Interviewer: The target is the small COPII coat GTPase SAR1 from Microsporidia.

Target sequence: MLDNIQEYLGVVKAKLTEFYEKVFQNFVKSLFGKPSSILFLGIDNAGKTTLVNKLKSDSTDVYMPTHHPSTSYIEIGNLKAQVIDLGGHTAARLAWRDYFYDCHGIVFIVDVHDVERFQEVREAYETVLSLEKRAPVVVLMNKIDLEGHTPETAEADYQWKSWLSQETGIENQEDPERGQVVKIFYVTITSGSANSITGPLARAFKWLEAMITYNNKKESL

Starting binder: PPLPPLSEENAEELRGLIRLQDTADPADRVEIRELIRELIAASHGRPDVTDEEVDAAVARYAAEQ

Predicted starting complex, target first:
Amino acid sequence: MLDNIQEYLGVVKAKLTEFYEKVFQNFVKSLFGKPSSILFLGIDNAGKTTLVNKLKSDSTDVYMPTHHPSTSYIEIGNLKAQVIDLGGHTAARLAWRDYFYDCHGIVFIVDVHDVERFQEVREAYETVLSLEKRAPVVVLMNKIDLEGHTPETAEADYQWKSWLSQETGIENQEDPERGQVVKIFYVTITSGSANSITGPLARAFKWLEAMITYNNKKESL
Amino acid sequence: PPLPPLSEENAEELRGLIRLQDTADPADRVEIRELIRELIAASHGRPDVTDEEVDAAVARYAAEQ
Repeated sequence: MLDNIQEYLGVVKAKLTEFYEKVFQNFVKSLFGKPSSILFLGIDNAGKTTLVNKLKSDSTDVYMPTHHPSTSYIEIGNLKAQVIDLGGHTAARLAWRDYFYDCHGIVFIVDVHDVERFQEVREAYETVLSLEKRAPVVVLMNKIDLEGHTPETAEADYQWKSWLSQETGIENQEDPERGQVVKIFYVTITSGSANSITGPLARAFKWLEAMITYNNKKESL
Repeated sequence: PPLPPLSEENAEELRGLIRLQDTADPADRVEIRELIRELIAASHGRPDVTDEEVDAAVARYAAEQ
């Protein structure tokens, strides 16, 4: 019996959430018109699993490599994503080289609230850039809500952004003539507003696809 | 008579759906319209809301943006 208004409203709110997720998933899927190999990277607890869950649907294939239990592989239309947990020992990081050979783009995720691990983030990021020097890099500065930010207030806080860059070693580089491009986006992946196709997460994937396309055209000359 | 005002939370949800509907593909617009009806119905405990009541609510909350 649905004569409880709160129960009925809860069912409708769940439907809304599922619809917003579907719209976001279709947006990302539609961005990638050509096969694109992308790495989702970050130390543990950065938000990689949350991002994967936001992107996948029931029809999304997820594969677990037999020799690398901290990795997974998903396909979402033309987007082929390898998810790698960069936490752990240096020897495990050396095994990452095999995943970078066919990489078109990188999504690197950072928990900005976990400041005690910023040195670990710096080391992981430096290793990634030493192994892959061409692919465009999106950096998702995640969990900004735990720092009291919306995407808009984070973008306006130049001192906080400068401090984050200094502590993590991660800086914007958006001129492809100067080398590998890197663009930072400030997000809360768990929020309902992260499903917005005009929000920073959607803009991150749009920018990444544009830079992959730029690199592909440069190579075919 | 018009439906009572939505709570702040439900009003913001309705405004979000209205904005999304303006840019959505035709198939998605149909689904968004049904979600709008269901939100209004559930918010007021009125599964029998009329199209006129839904249209009035949409007009009200679109104007408040």

Designer: Every structure and outcome here is computed, with no experimental confirmation.

Interviewer: Give me a call on binder asparagine 10 to methionine, aspartate 28 to tryptophan, glutamate 38 to phenylalanine and glycine 45 to phenylalanine: keep, cut, or indifferent?

Designer: Cut; predicted binding worsens sharply, with no reliable pose. The new side chains cannot supply Asn10's hydrogen bond to target Lys13 or Glu38's salt bridge to target Lys15, which may explain it.

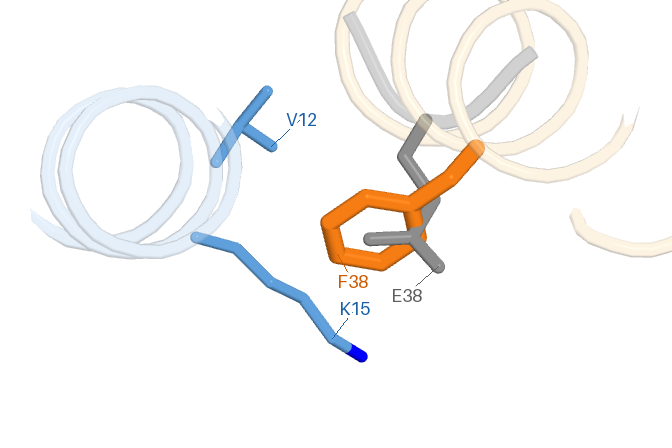
Glutamate 38 to phenylalanine near target Val12 and Lys15, with the old side chain gray, the new one orange and target residues blue. These views use one predicted model apiece and draw its polar contacts as dashes; a bond that most other predictions lack is treated as absent in the text.

Interviewer: Does the mutant with leucine 17 to alanine, aspartate 28 to glutamate, leucine 35 to tyrosine and leucine 39 to phenylalanine bind more tightly?

Designer: No, far less tightly in the prediction, and its placement is uncertain. Leu17 normally covers target Leu16 and Tyr20, while Leu35 meets target Lys15, Leu16 and Phe19. Shrinking one and enlarging the other plausibly spoils that fit.

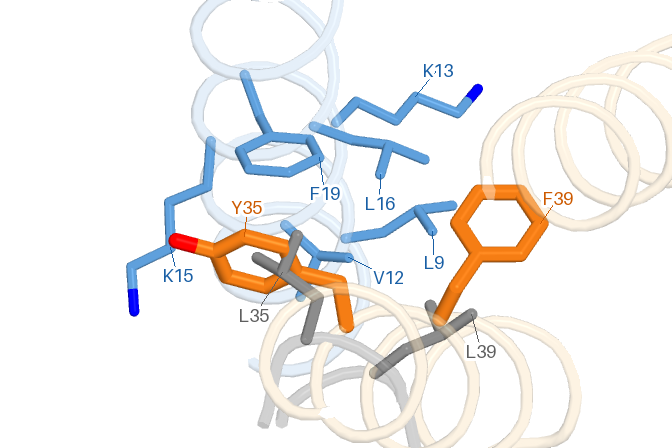
Leucine 35 to tyrosine and leucine 39 to phenylalanine near target Val12, Leu16 and Phe19.

Interviewer: Is glycine 16 to asparagine, glutamate 38 to aspartate and glutamine 65 to leucine a weaker or stronger partner?

Designer: Stronger, the prediction says, so this becomes the incumbent. The contacts don't explain why. Asp38 keeps glutamate's hold on target Val12 and Lys15, Asn16 only grazes target Tyr20 as glycine does, and position 65 makes no lasting contact.

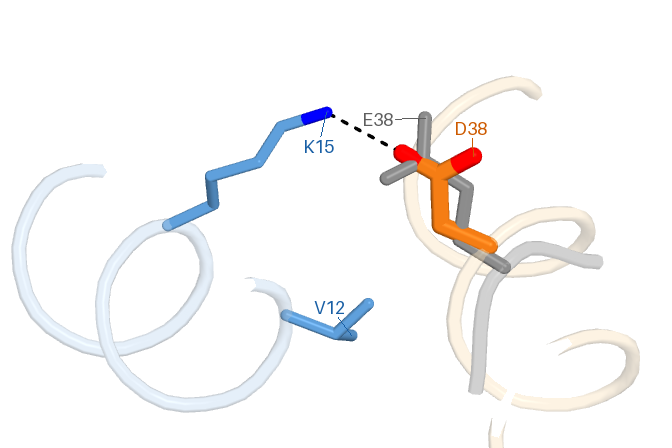
Glutamate 38 to aspartate near target Val12 and Lys15.

Interviewer: Your call on glutamate 13 to lysine, glutamate 31 to leucine, isoleucine 32 to leucine and alanine 41 to valine?

Designer: Cut; modelled binding falls steeply, leaving no trustworthy pose. The incumbent's Glu13 hydrogen-bonds to target Tyr20, and its Glu31 pairs with target Lys22. Removing two acids and adding a lysine probably suits this lysine-rich helix poorly.

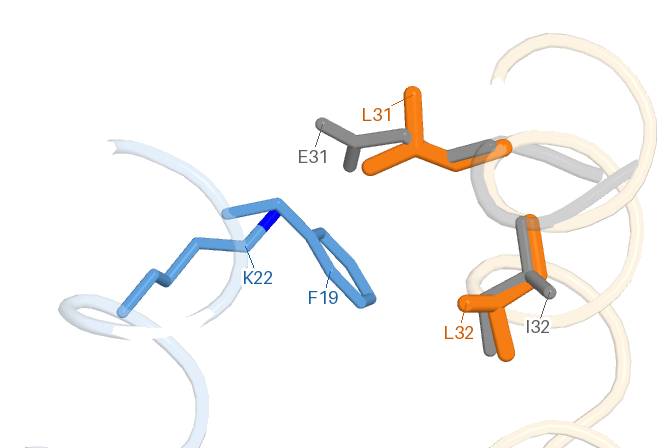
Glutamate 31 to leucine and isoleucine 32 to leucine near target Phe19 and Lys22, overlaid on the earlier pose.

Interviewer: Do leucine 20 to isoleucine, leucine 35 to asparagine and alanine 42 to valine tighten binding?

Designer: No, it is predicted to be much looser, and the docking is unresolved. Asparagine puts a polar group where Leu35 meets target Leu16 and Phe19. Valine may also crowd Ala42's spot against target Tyr8, Leu9 and Val12.

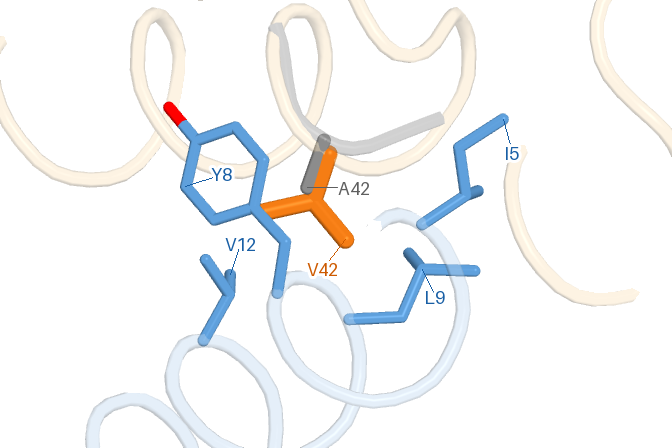
Alanine 42 to valine near target Tyr8, Leu9 and Val12, overlaid on the earlier pose.

Interviewer: Weaker or stronger with leucine 20 to isoleucine, aspartate 28 to arginine, glutamate 31 to isoleucine and leucine 39 to tyrosine?

Designer: Much weaker, by prediction, with no dependable pose. Isoleucine cannot replace Glu31's salt bridge to target Lys22, and Arg28 could bring positive charge near that same lysine. Neither substitution is tested alone.

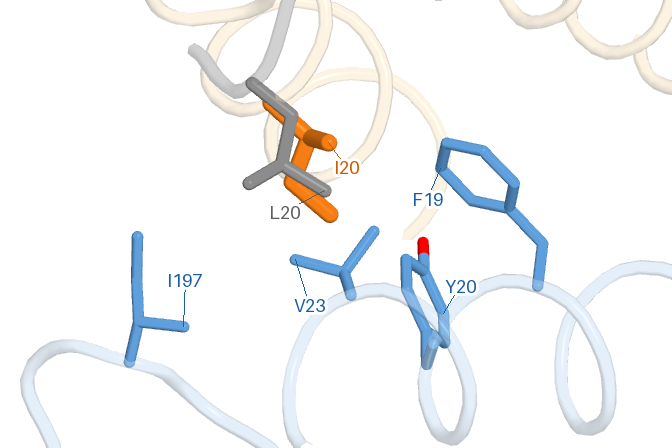
Leucine 20 to isoleucine near target Phe19, Tyr20 and Ile197, overlaid on the earlier pose.

Interviewer: Keep or cut aspartate 28 to tyrosine?

Designer: Keep; predicted binding improves, making this the incumbent. On the binder's second helix, aspartate only brushes target Phe19 and Lys22. Tyrosine lies against target Phe19 and Val23 and hydrogen-bonds to target Asn26, while binder Leu20 gains contact with target Ile197. This substitution stands alone, so it earns the credit, probably because a ring with a polar tip suits a greasy patch with a polar edge.

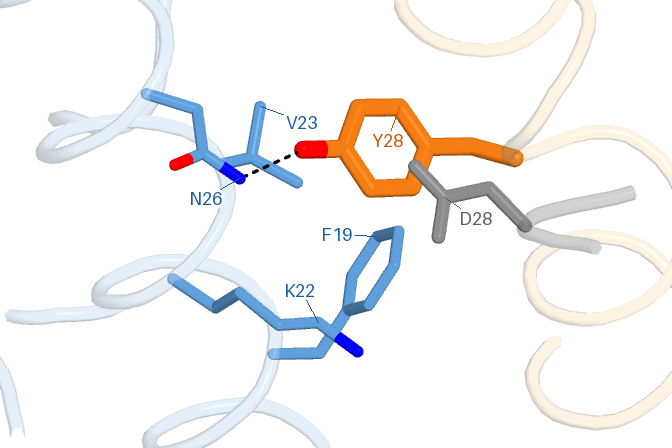
Aspartate 28 to tyrosine near target Phe19, Lys22, Val23 and Asn26.

Interviewer: Does glutamate 13 to threonine, tyrosine 28 to phenylalanine, aspartate 38 to glutamate and leucine 39 to methionine bind more tightly than the incumbent?

Designer: No, far less tightly as modelled, and no pose is convincing. Phenylalanine lacks the hydroxyl for target Asn26, and threonine may not reach target Tyr20 as Glu13 does. Either could contribute.

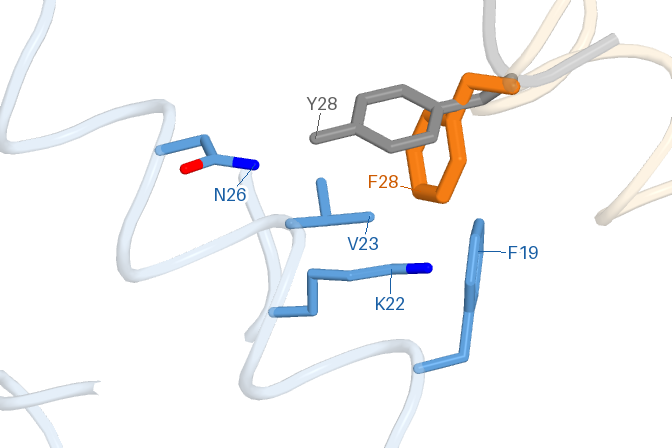
Tyrosine 28 to phenylalanine near target Phe19, Val23 and Asn26, overlaid on the earlier pose.

Interviewer: What sort of partner comes from glutamate 9 to aspartate, glutamate 13 to aspartate, leucine 20 to valine and threonine 23 to valine?

Designer: A stronger one in the prediction, and all four carry forward. Position 9 loses its salt bridge to target Lys13, but Asp13 takes it over, giving up the hydrogen bond to target Tyr20. Binder Val20 trades target Phe19 for Ala194 while keeping Tyr20 and Ile197. Binder Val23 settles against target Thr198, which threonine only skims. The first helix seems to fit this second patch better, though the credit cannot be divided.

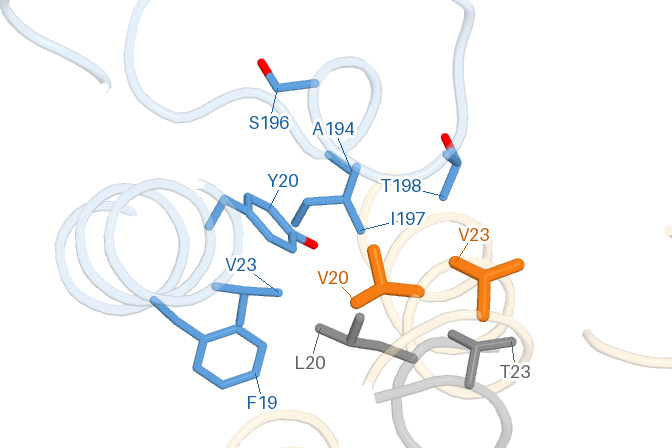
Leucine 20 to valine and threonine 23 to valine near target Tyr20, Ala194, Ile197 and Thr198.

Interviewer: Give me a call on asparagine 16 to lysine, tyrosine 28 to arginine, aspartate 38 to glutamate and alanine 41 to glycine.

Designer: Cut; expected binding drops heavily, with the pose in doubt. Arginine removes the ring lying on target Phe19 and Val23, lysine replaces the Asn16 that now touches target Ala194, and glycine may loosen the binder's second helix.

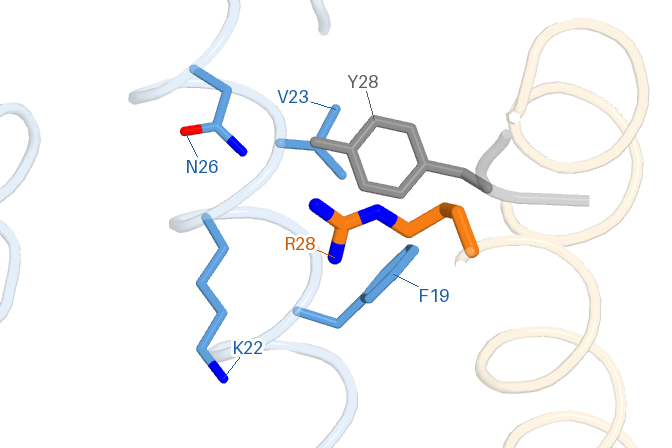
Tyrosine 28 to arginine near target Phe19, Lys22, Val23 and Asn26.

Interviewer: Is binding tighter with arginine 19 to alanine, valine 23 to isoleucine and aspartate 38 to asparagine?

Designer: No, much looser by prediction. Asn38 still touches target Val12 but loses the salt bridge to target Lys15. Ile23 adds contact with target Ile197, yet binder Asn16 and Val20 both leave target Ala194. The lost charge and the shifted fit are both plausible causes.

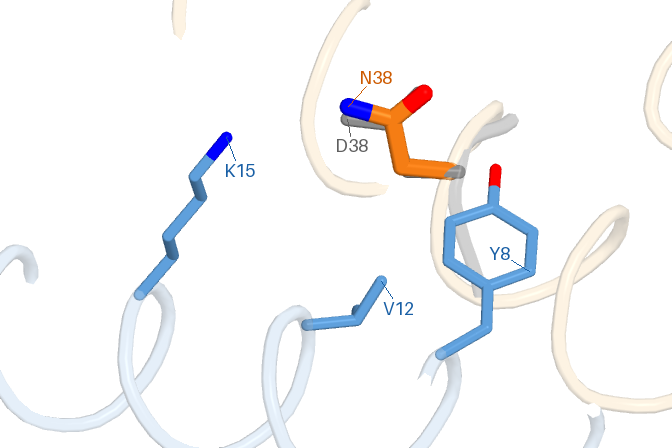
Aspartate 38 to asparagine near target Tyr8, Val12 and Lys15.

Interviewer: Weaker or stronger with valine 20 to alanine, isoleucine 32 to valine and leucine 39 to glutamine?

Designer: Far weaker, the prediction suggests, with no settled pose. Val20 contacts target Tyr20, Ala194 and Ile197, Ile32 meets target Phe19, and Leu39 meets target Val12. Each substitution removes hydrophobic surface, so the interface probably thins in several places.

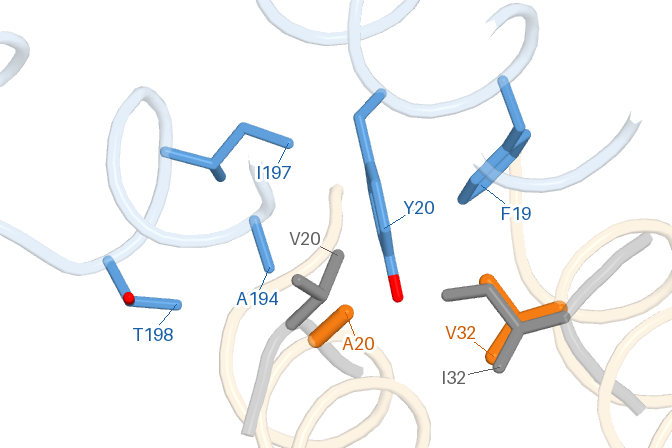
Valine 20 to alanine and isoleucine 32 to valine near target Phe19, Tyr20 and Ile197, overlaid on the earlier pose.

Interviewer: Keep or cut asparagine 16 to arginine, valine 20 to phenylalanine and tyrosine 28 to aspartate?

Designer: Cut; computed binding is much worse. Arg16 finds target Tyr20 and the backbone of Gly192, and Phe20 reaches target Phe19 and Val23, but both abandon target Ala194. Asp28 keeps target Phe19 while losing Val23 and Asn26. The new contacts apparently cannot offset those losses.

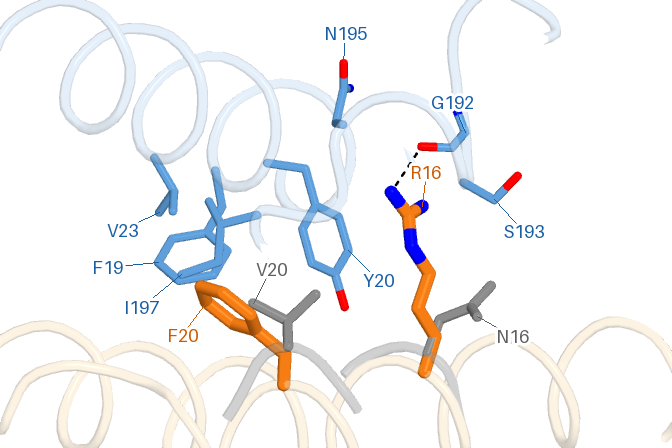
Valine 20 to phenylalanine and asparagine 16 to arginine near target Phe19, Tyr20, Gly192 and Ile197.

Interviewer: Do asparagine 16 to leucine, arginine 19 to alanine, valine 20 to glutamine and leucine 35 to methionine give a tighter grip?

Designer: No, a far looser one is predicted. Met35 preserves leucine's contacts, and Leu16 moves from target Ala194 to Tyr20 and Ser196. Polar Gln20 only skims target Tyr20 and Ile197, where valine sits snugly, making it a likely contributor.

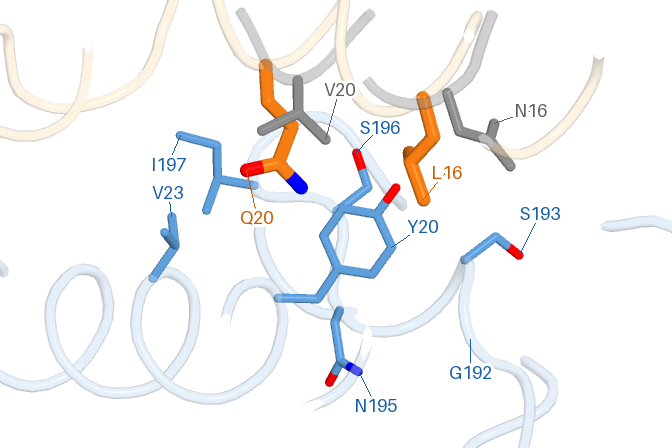
Valine 20 to glutamine and asparagine 16 to leucine near target Tyr20, Ser196 and Ile197.

Interviewer: Is tyrosine 28 to arginine, isoleucine 32 to leucine and leucine 35 to isoleucine a weaker or stronger partner?

Designer: Much weaker, as modelled. Arg28 lies against target Phe19 and the like-charged Lys22, losing target Val23 and Asn26. Leu32 retains target Phe19, but Ile35 lets go of target Lys15. Binder Val20 also leaves target Tyr20 and Ala194, suggesting a broader shift.

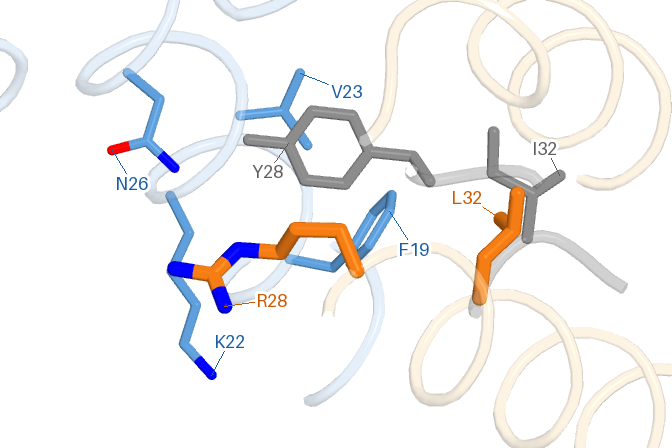
Tyrosine 28 to arginine and isoleucine 32 to leucine near target Phe19, Lys22, Val23 and Asn26.

Interviewer: Your call on aspartate 25 to lysine, tyrosine 28 to asparagine, aspartate 38 to glutamate and glutamate 53 to glutamine?

Designer: Cut; predicted binding suffers badly. Glu38 keeps the bridge to target Lys15, and positions 25 and 53 stay off the interface. Asn28 holds none of tyrosine's contacts, making it the leading suspect, though the binder also slips off target Ala194.

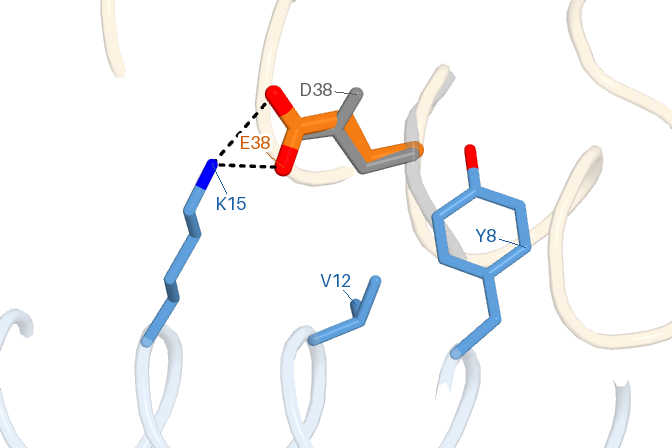
Aspartate 38 to glutamate near target Tyr8, Val12 and Lys15.

Interviewer: Does isoleucine 32 to valine, leucine 35 to methionine and alanine 42 to isoleucine bind more tightly?

Designer: No, far less tightly by prediction, without a credible pose. Ala42 sits against target Tyr8 and Leu9, where isoleucine may be too bulky, as valine may be. The other substitutions could disturb the packing around target Phe19.

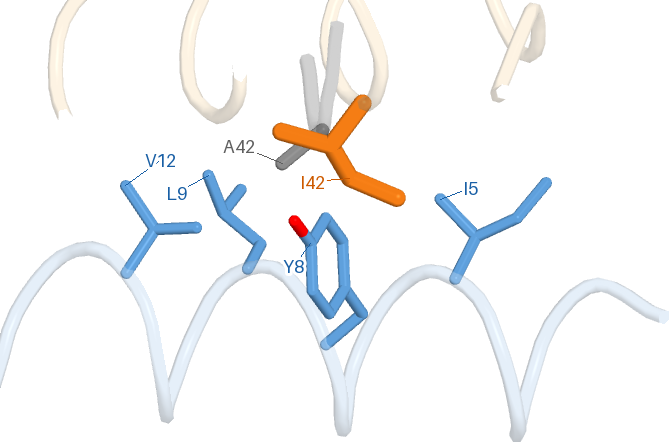
Alanine 42 to isoleucine near target Ile5, Tyr8, Leu9 and Val12.

Interviewer: Weaker or stronger with asparagine 10 to histidine, aspartate 13 to glutamate and leucine 17 to phenylalanine?

Designer: Much weaker, it appears from the prediction. Phe17 adds contact with target Phe19, and Glu13 regains the hydrogen bond to target Tyr20. But neither His10 nor Glu13 holds target Lys13, and releasing that lysine probably costs more than they gain.

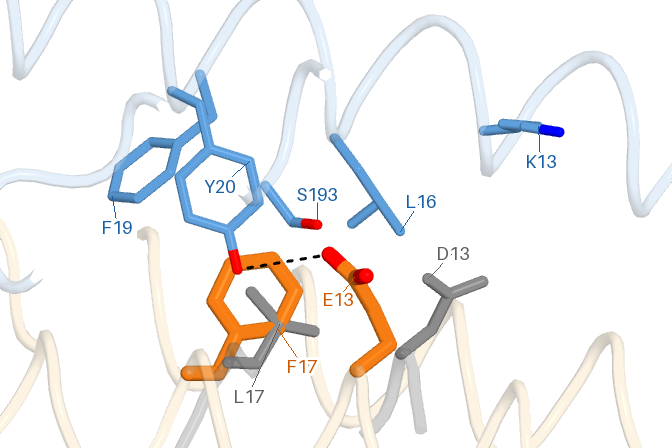
Aspartate 13 to glutamate and leucine 17 to phenylalanine near target Lys13, Leu16, Phe19 and Tyr20.

Interviewer: Which design is best overall?

Designer: The incumbent, predicted to bind far better than the start, with a confidently modelled interface. It carries Asp9, Asp13, Asn16, Val20, Val23, Tyr28, Asp38 and Leu65.

Final binder: PPLPPLSEDNAEDLRNLIRVQDVADPAYRVEIRELIRDLIAASHGRPDVTDEEVDAAVARYAAEL

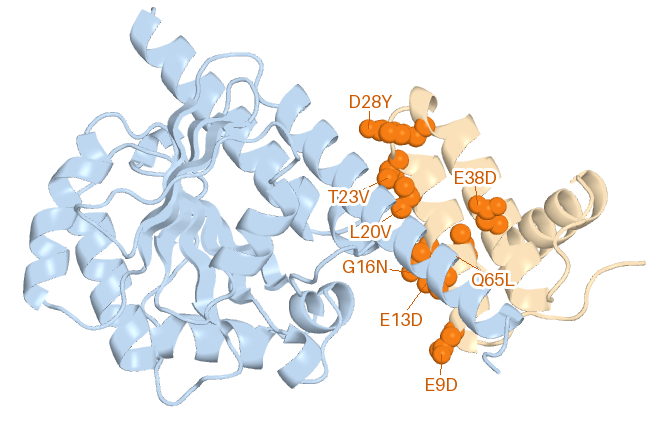
The final complex, with the target pale blue, the binder pale orange and side chains that differ from the start as orange spheres.

Interviewer: What does this target want from a binder?

Designer: The predictions favor a hydrophobic center flanked by acids. Binder Leu17, Ile32, Leu35 and Leu39 cover target Val12, Leu16, Phe19 and Tyr20. Binder Asp13, Glu31 and Asp38 pair with target Lys13, Lys22 and Lys15 respectively, with binder Asn10 also holding Lys13.

They favor tyrosine at binder position 28, the only substitution tested alone, to span target Phe19, Val23 and Asn26. Compact binder Asn16, Val20 and Val23 suit the patch at target Ala194, Ile197 and Thr198, and position 42 seems best kept small.

They disfavor removing those acids, replacing Tyr28, or putting polar or oversized side chains in the center, although these warnings all come from substitutions made in groups.